# Shaping a minibinder for an antibiotic biosynthesis monooxygenase

The target is a Streptomycetaceae antibiotic biosynthesis monooxygenase, or one domain of it: MITCTTVLNVNEGSEEPFEKLLGELVANVLANEPGTPLFQFVRSLTVPRRYLVVEQYVDEEALARHSATEYLKVFVPAMLPLLAADPELHSYVPVPAGDPTRKTTDNQDRGLT

The starting design is a 73-residue minibinder: MSKEEILRKSERFILAKVKPAVAKPDASTEYLEIGYKILEDFIEELKKNGFGEPEKEFIELYEDLKRRLEERQ

The predicted pose of the binder on its target:
């Protein structure tokens, strides 16, 4: 599982064409990429013209396949002129859940998790 | 925004997508080939338009993928 985030800050006046363009990308991803279980396009509640895409890929192959799609290849150059700043892209892997009994000794804090 | 500026900004986007997809040493040959093709196509697009070479980090990833694929022949 790989999680990606993309922060997009859009030019004043470009909100409508940007939302249309990225909405089409979302539709393509959901229709064509079973290895991409999450691809959610959201608007900031507090910062005008700031958007986030939260992406999940089942593995590295799914991310590579997403990156190779023709609709992403078309989307990126069409989107860039609408941005007020460079996109901020970050990639993450899951951190394993801790064992809540490891930090406590064997005979104390039983049932604390 | 000029075509050159669009391509230069696209370079960083491409790096950010391909690099995590191929980060593991044991990445499968299939998705190494996918990543390599993406980088190769971008290099050819720069050449086609006369815009020169990618940045150092892009070239380093491209050469790393080339080497890893050659080791698997």
């Amino acid at each position: 599982m790989i999680t990606c985030t993309t922060v997009l800050n859009v030019n004043e006046g470009s909100e409508e064409p940007f939302e249309k363009l990225l909405g089409e990308l979302v539709a393509n991803v959901l229709a064509n990429e079973p290895g991409t279980p999450l691809f959610q396009f959201v608007r900031s509640l507090t910062v005008p013209r700031r958007y986030l895409v939260v992406e999940q890929y089942v593995d590295e192959e799914a991310l590579a396949r997403h990156s190779a799609t023709e609709y992403l290849k078309v989307f990126v150059p069409a989107m860039l002129p609408l941005l007020a700043a460079d996109p901020e892209l970050h990639s993450y892997v899951p951190v394993p859940a801790g064992d809540p009994t490891r930090k406590t000794t064997d005979n104390q804090d039983r049932g604390l998790t | 925004m000029s075509k050159e500026e669009i391509l230069r900004k696209s370079e960083r986007f491409i790096l950010a997508k391909v690099k995590p997809a191929v980060a593991k040493p044991d990445a499968s040959t299939e998705y190494l080939e996918i990543g390599y093709k993406i980088l190769e196509d971008f290099i050819e697009e720069l050449k086609k338009n006369g815009f020169g070479e990618p940045e150092k980090e892009f070239i380093e990833l491209y050469e790393d993928l080339k080497r890893r694929l050659e080791e698997r022949q």

The binder's first helix lies across a hydrophobic patch that includes target Val76, Met79, Leu80 and Leu89, with lysines reaching the target's Glu55 and Asp86. The following loop and second helix meet a more polar target helix, between Glu60 and Ala68.

All structures and binding outcomes here are computed, and none is measured. Each candidate is built from the incumbent, the best design so far, and compared with it.

## 1. I14F and I38V

With I14F and I38V, the candidate ranks higher and becomes the incumbent. Binder Ile14 has no stable contact, whereas Phe14 reaches target Leu72 and Val76, and neighbouring Phe13 adds target Pro87. The shorter Val38 keeps target Ala68 but gives up Ser67. Broader hydrophobic coverage may explain the gain, though neither change is tested alone.

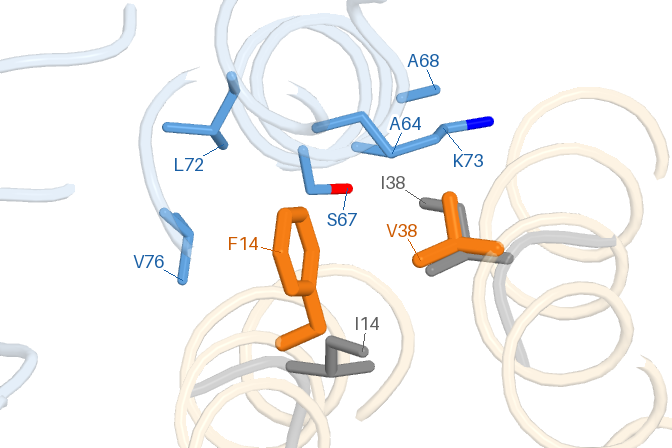
I14F and I38V near target Ala68, Leu72 and Val76, with old side chains gray, new ones orange and target residues blue. Each close-up shows one of several predicted models, with close polar atoms joined by dashes; only those that persist from model to model count as bonds in the text.

## 2. A16N and V38I

Predicted affinity decreases sharply with A16N and V38I. Binder Ala16 rests against target Leu89, which Asn16 only grazes, and Ile38 loses target Ala68 while skimming Ser67. Packing against target Leu72, Leu80 and Ser91 also thins. A polar amide plausibly makes a poor partner for leucine.

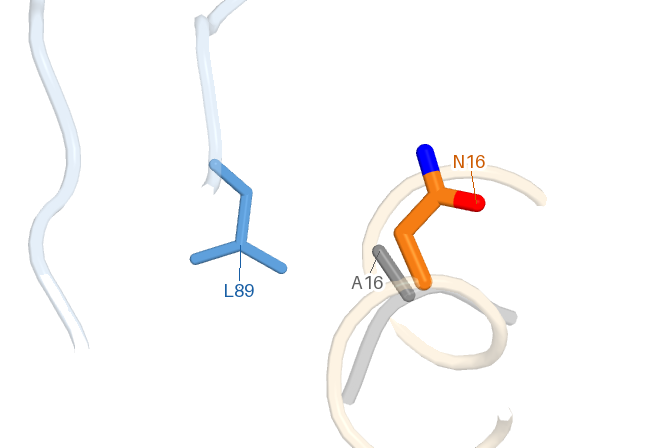
A16N beside target Leu89.

## 3. S10P and E30D

The candidate carrying S10P and E30D ranks far lower. In the incumbent, Ser10 brushes target Val76, Pro77 and Leu80, while Glu30 forms a salt bridge with target Arg65. The candidate cannot be placed reliably, so its contacts are unknown. Proline lacks a backbone amide hydrogen and may disrupt the first helix.

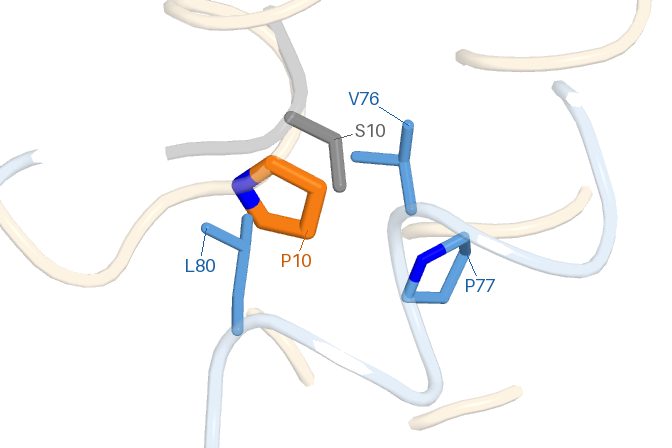
S10P near target Val76, Pro77 and Leu80.

## 4. M1L and F14M

Together, M1L and F14M are predicted to be strongly deleterious. At the binder's terminus, Leu1 keeps target Leu80 but loses Pro81. Met14 retains target Leu72 and trades Val76 for Ser67, while binder Phe13 loses Leu72. Reduced hydrophobic coverage at either site could be responsible.

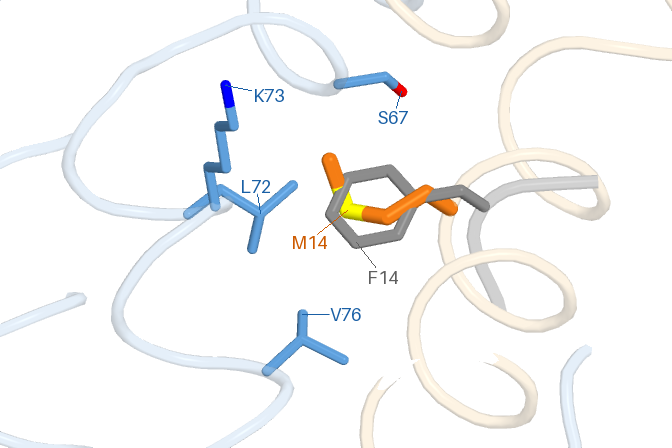
F14M among target Ser67, Leu72, Lys73 and Val76.

## 5. F13Y and K17F

The modelled interface deteriorates with F13Y and K17F. Binder Tyr13 exchanges target Leu72 for Met79. Phe17 keeps target Leu89 and adds Leu63 and His66, but cannot reproduce lysine's salt bridge to Glu55. Binder Lys24 also stops packing against target Glu60, so the added bulk may shift the helix.

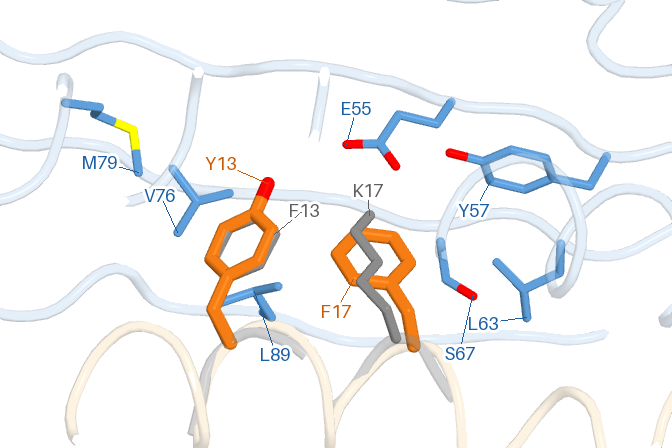
F13Y and K17F near target Glu55, Leu63, Met79 and Leu89.

## 6. F13T and K17I

The pair F13T and K17I is predicted to be neutral, and the incumbent stays. Binder Thr13 holds only target Val76, releasing Leu72, Pro87 and Leu89. Ile17 sits against target Ser67 and Leu89, with no bridge to Glu55. Neither the ring nor the charge appears indispensable, although the contacts do not explain why losing both costs so little.

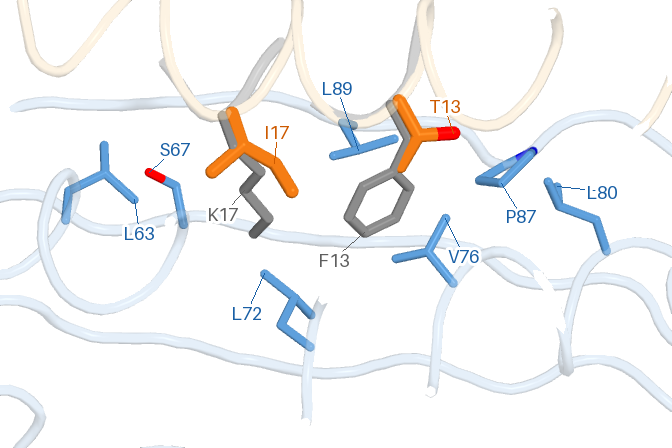
F13T and K17I near target Ser67, Val76, Pro87 and Leu89.

## 7. K17W and Y31K

With K17W and Y31K, the candidate ranks much worse. Binder Trp17 abandons target Glu55 and Leu89 for Leu63, His66, Ser67, Leu72 and Val76. Lys31, like the tyrosine, lies against target Glu60 and Glu61. Binder Phe13, Pro20 and Lys24 each lose a packing partner, suggesting that the large indole gains its contacts by displacing others.

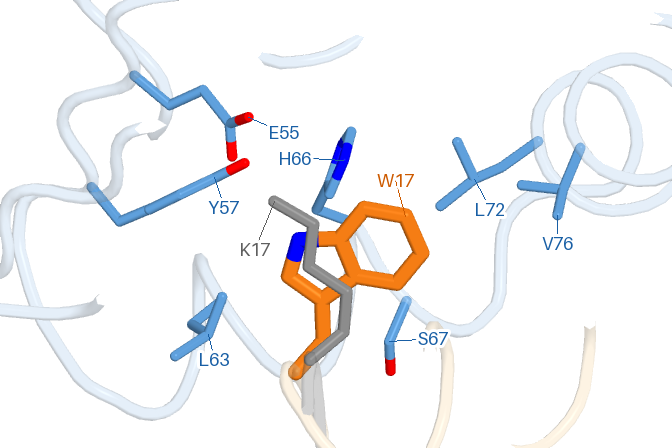
K17W among target Glu55, Leu63, His66, Leu72 and Val76.

## 8. E11M and F14I

E11M and F14I bring a large decrease in predicted affinity. Binder position 11 makes no lasting target contact with either side chain. Ile14 keeps target Val76 and swaps Leu72 for Ser67. Along the first helix, Ser10 gains packing while Lys9 and Ala16 lose it. The helix may sit differently, but the contacts do not single out a cause.

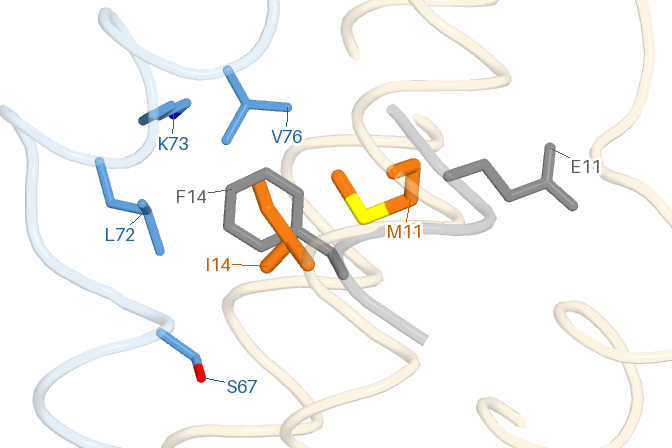
E11M and F14I, with target Ser67, Leu72, Lys73 and Val76.

## 9. K9T and F14L

Combining K9T with F14L makes the modelled interface deteriorate markedly. Binder Thr9 still meets target Leu80 but, being uncharged, forfeits the salt bridge to Asp86. Leu14 leaves target Leu72 and Val76 without finding another steady partner. Either loss could contribute.

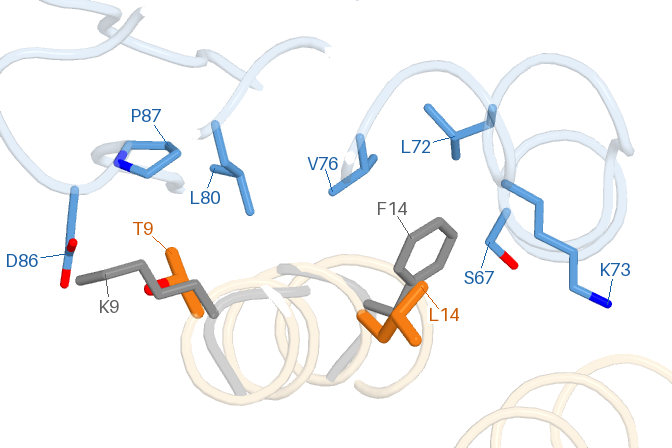
K9T and F14L near target Leu72, Val76, Leu80 and Asp86.

## 10. F13V and F14H

The candidate with F13V and F14H ranks far below the incumbent. Binder Val13 retains only target Val76, while His14 keeps target Leu72 and Val76 and adds Lys73. Binder Lys9, Pro20 and Ala21 each lose a packing partner. Shrinking one ring while making its neighbour more polar may suit this hydrophobic patch poorly.

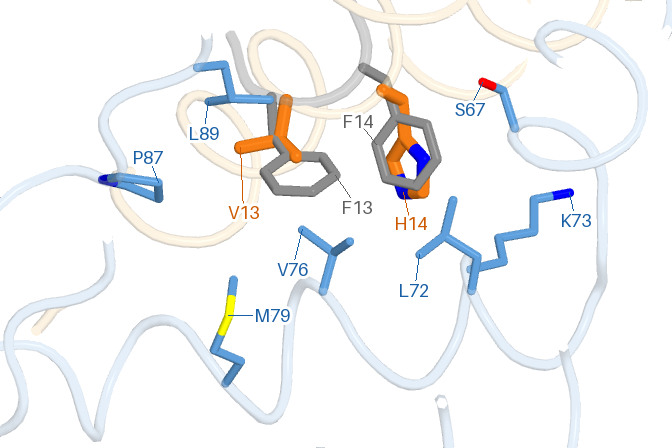
F13V and F14H near target Leu72, Lys73, Val76 and Leu89.

## 11. F14I and Y31S

Predicted affinity increases with F14I and Y31S, and both are carried forward. Ile14 gives up the ring's contacts with target Leu72 and Val76. On the second helix, Ser31 replaces tyrosine's packing against target Glu60 and Glu61 with a hydrogen bond to the Glu61 backbone. Binder Ser28 also hydrogen-bonds to that glutamate, and both Ser28 and Glu30 settle against it.

A smaller residue at 31 probably lets this region approach the target. Since F14I also appears in the much lower-ranked candidate 8, Y31S is the likelier contributor, though it is not isolated.

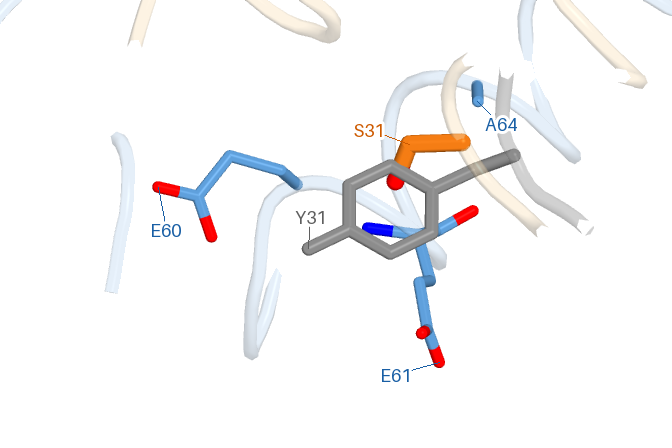
Y31S beside target Glu60, Glu61 and Ala64.

## 12. A21S and S31V

A21S and S31V leave the ranking about level, so the new incumbent stays. Binder Ser21 preserves alanine's contacts with target Leu63 and Ala64. Val31 leans on target Glu60 and Glu61, while the hydrogen bonds from binder positions 28 and 31 disappear. Compact packing may compensate for them.

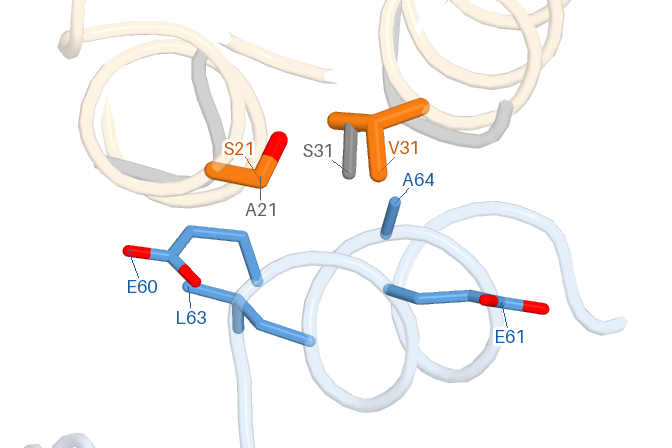
A21S and S31V near target Glu60, Glu61, Leu63 and Ala64.

## 13. A21L and K24N

The combination of A21L and K24N is predicted to be highly deleterious. Binder Leu21 keeps target Leu63 and Ala64 and extends to Glu60. In the binder's loop, Asn24 offers Glu60 a hydrogen bond in place of lysine's salt bridge and packing. Crowding at 21 and the lost charge pair are both plausible causes.

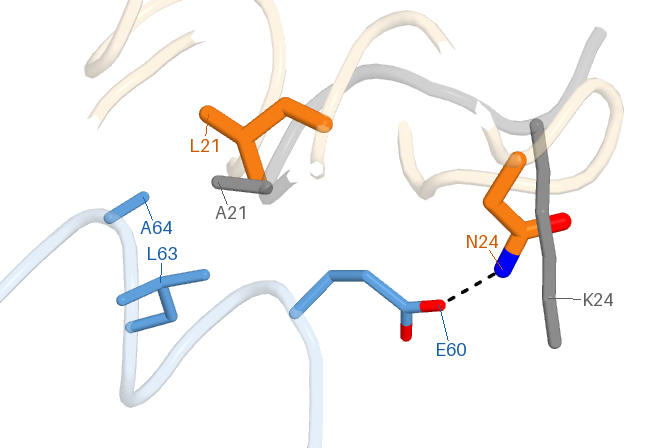
A21L and K24N near target Glu60, Leu63 and Ala64.

## 14. A21R and S28K

With A21R and S28K, predicted affinity falls steeply. Binder Arg21 keeps target Leu63 and hydrogen-bonds to Ser67, but leaves Ala64. Lys28 touches target Glu61 without serine's hydrogen bond or a new salt bridge. Packing against target Met79, Leu80 and Leu89 also diminishes, as though the long side chains unseat the first helix.

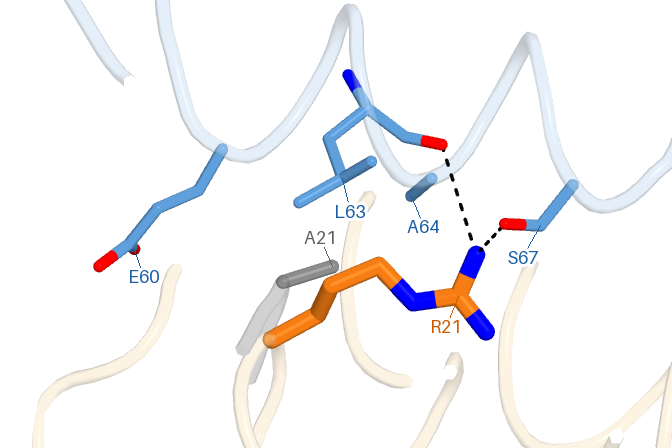
A21R among target Glu60, Leu63, Ala64 and Ser67.

## 15. A21E and S31A

The candidate bearing A21E and S31A ranks lower. Binder Glu21 retains target Leu63 and Ala64 and adds a hydrogen bond to Ser67. Ala31 contacts target Glu60 and Glu61 but loses the backbone hydrogen bond. Binder Lys24 parts from target Glu60, and binder Ile34 from target Arg65. Extra negative charge may be unwelcome beside this acidic stretch.

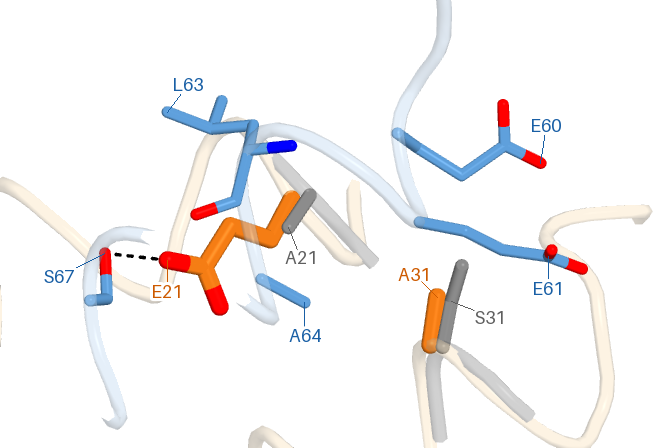
A21E and S31A near target Glu60, Glu61, Leu63 and Ser67.

## 16. V18L and S31V

Predicted affinity is essentially unchanged by V18L and S31V, and neither is kept. Binder position 18 only brushes target Ser67 with either side chain. Val31 again trades the backbone hydrogen bond for packing against target Glu60 and Glu61, and binder Ser28 loses Glu61. This suggests that compact size at 31 matters more than the hydroxyl.

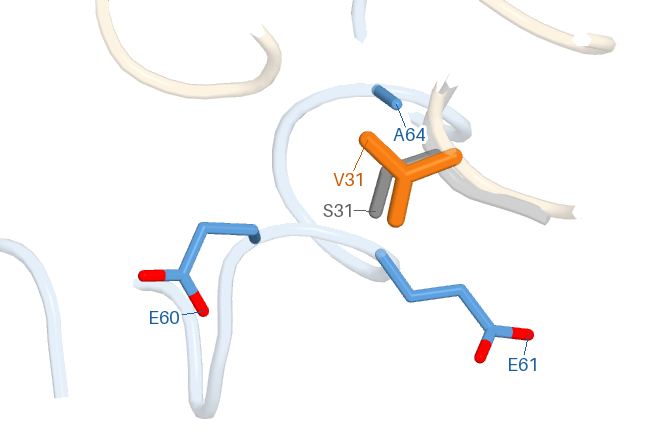
S31V beside target Glu60, Glu61 and Ala64.

## What this target wants

Candidate 11 is the best overall and ranks far above the start, with a confidently predicted interface. It carries Y31S and I38V, with position 14 back to isoleucine.

Its sequence is: MSKEEILRKSERFILAKVKPAVAKPDASTESLEIGYKVLEDFIEELKKNGFGEPEKEFIELYEDLKRRLEERQ

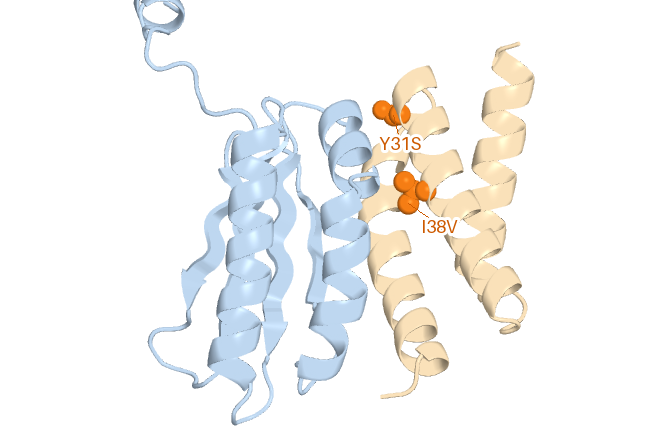
The final complex, with the target pale blue, the binder pale orange and the Y31S and I38V side chains as orange spheres.

The predictions favor a hydrophobic face in which binder Met1, Ile6, Phe13 and Ala16 cover the target patch between Val76 and Leu89. Binder Pro20, Ala21, Ile34 and Val38 extend the packing along target Leu63 to Ala68. Binder Lys9, Lys17, Lys24 and Glu30 pair with target Asp86, Glu55, Glu60 and Arg65, respectively. Threonine at 13 with isoleucine at 17 is tolerated, and position 14 needs no ring when 31 is serine.

Near target Glu60 to Ala64, the predictions favor compact binder residues: alanine or serine at 21, serine at 28, and serine or valine at 31. Because changes come in pairs, individual preferences remain inferences. With that caution, the predictions argue against proline at 10, asparagine at 16, aromatic bulk at 17, long side chains at 21, and removing the lysines at 9 and 24.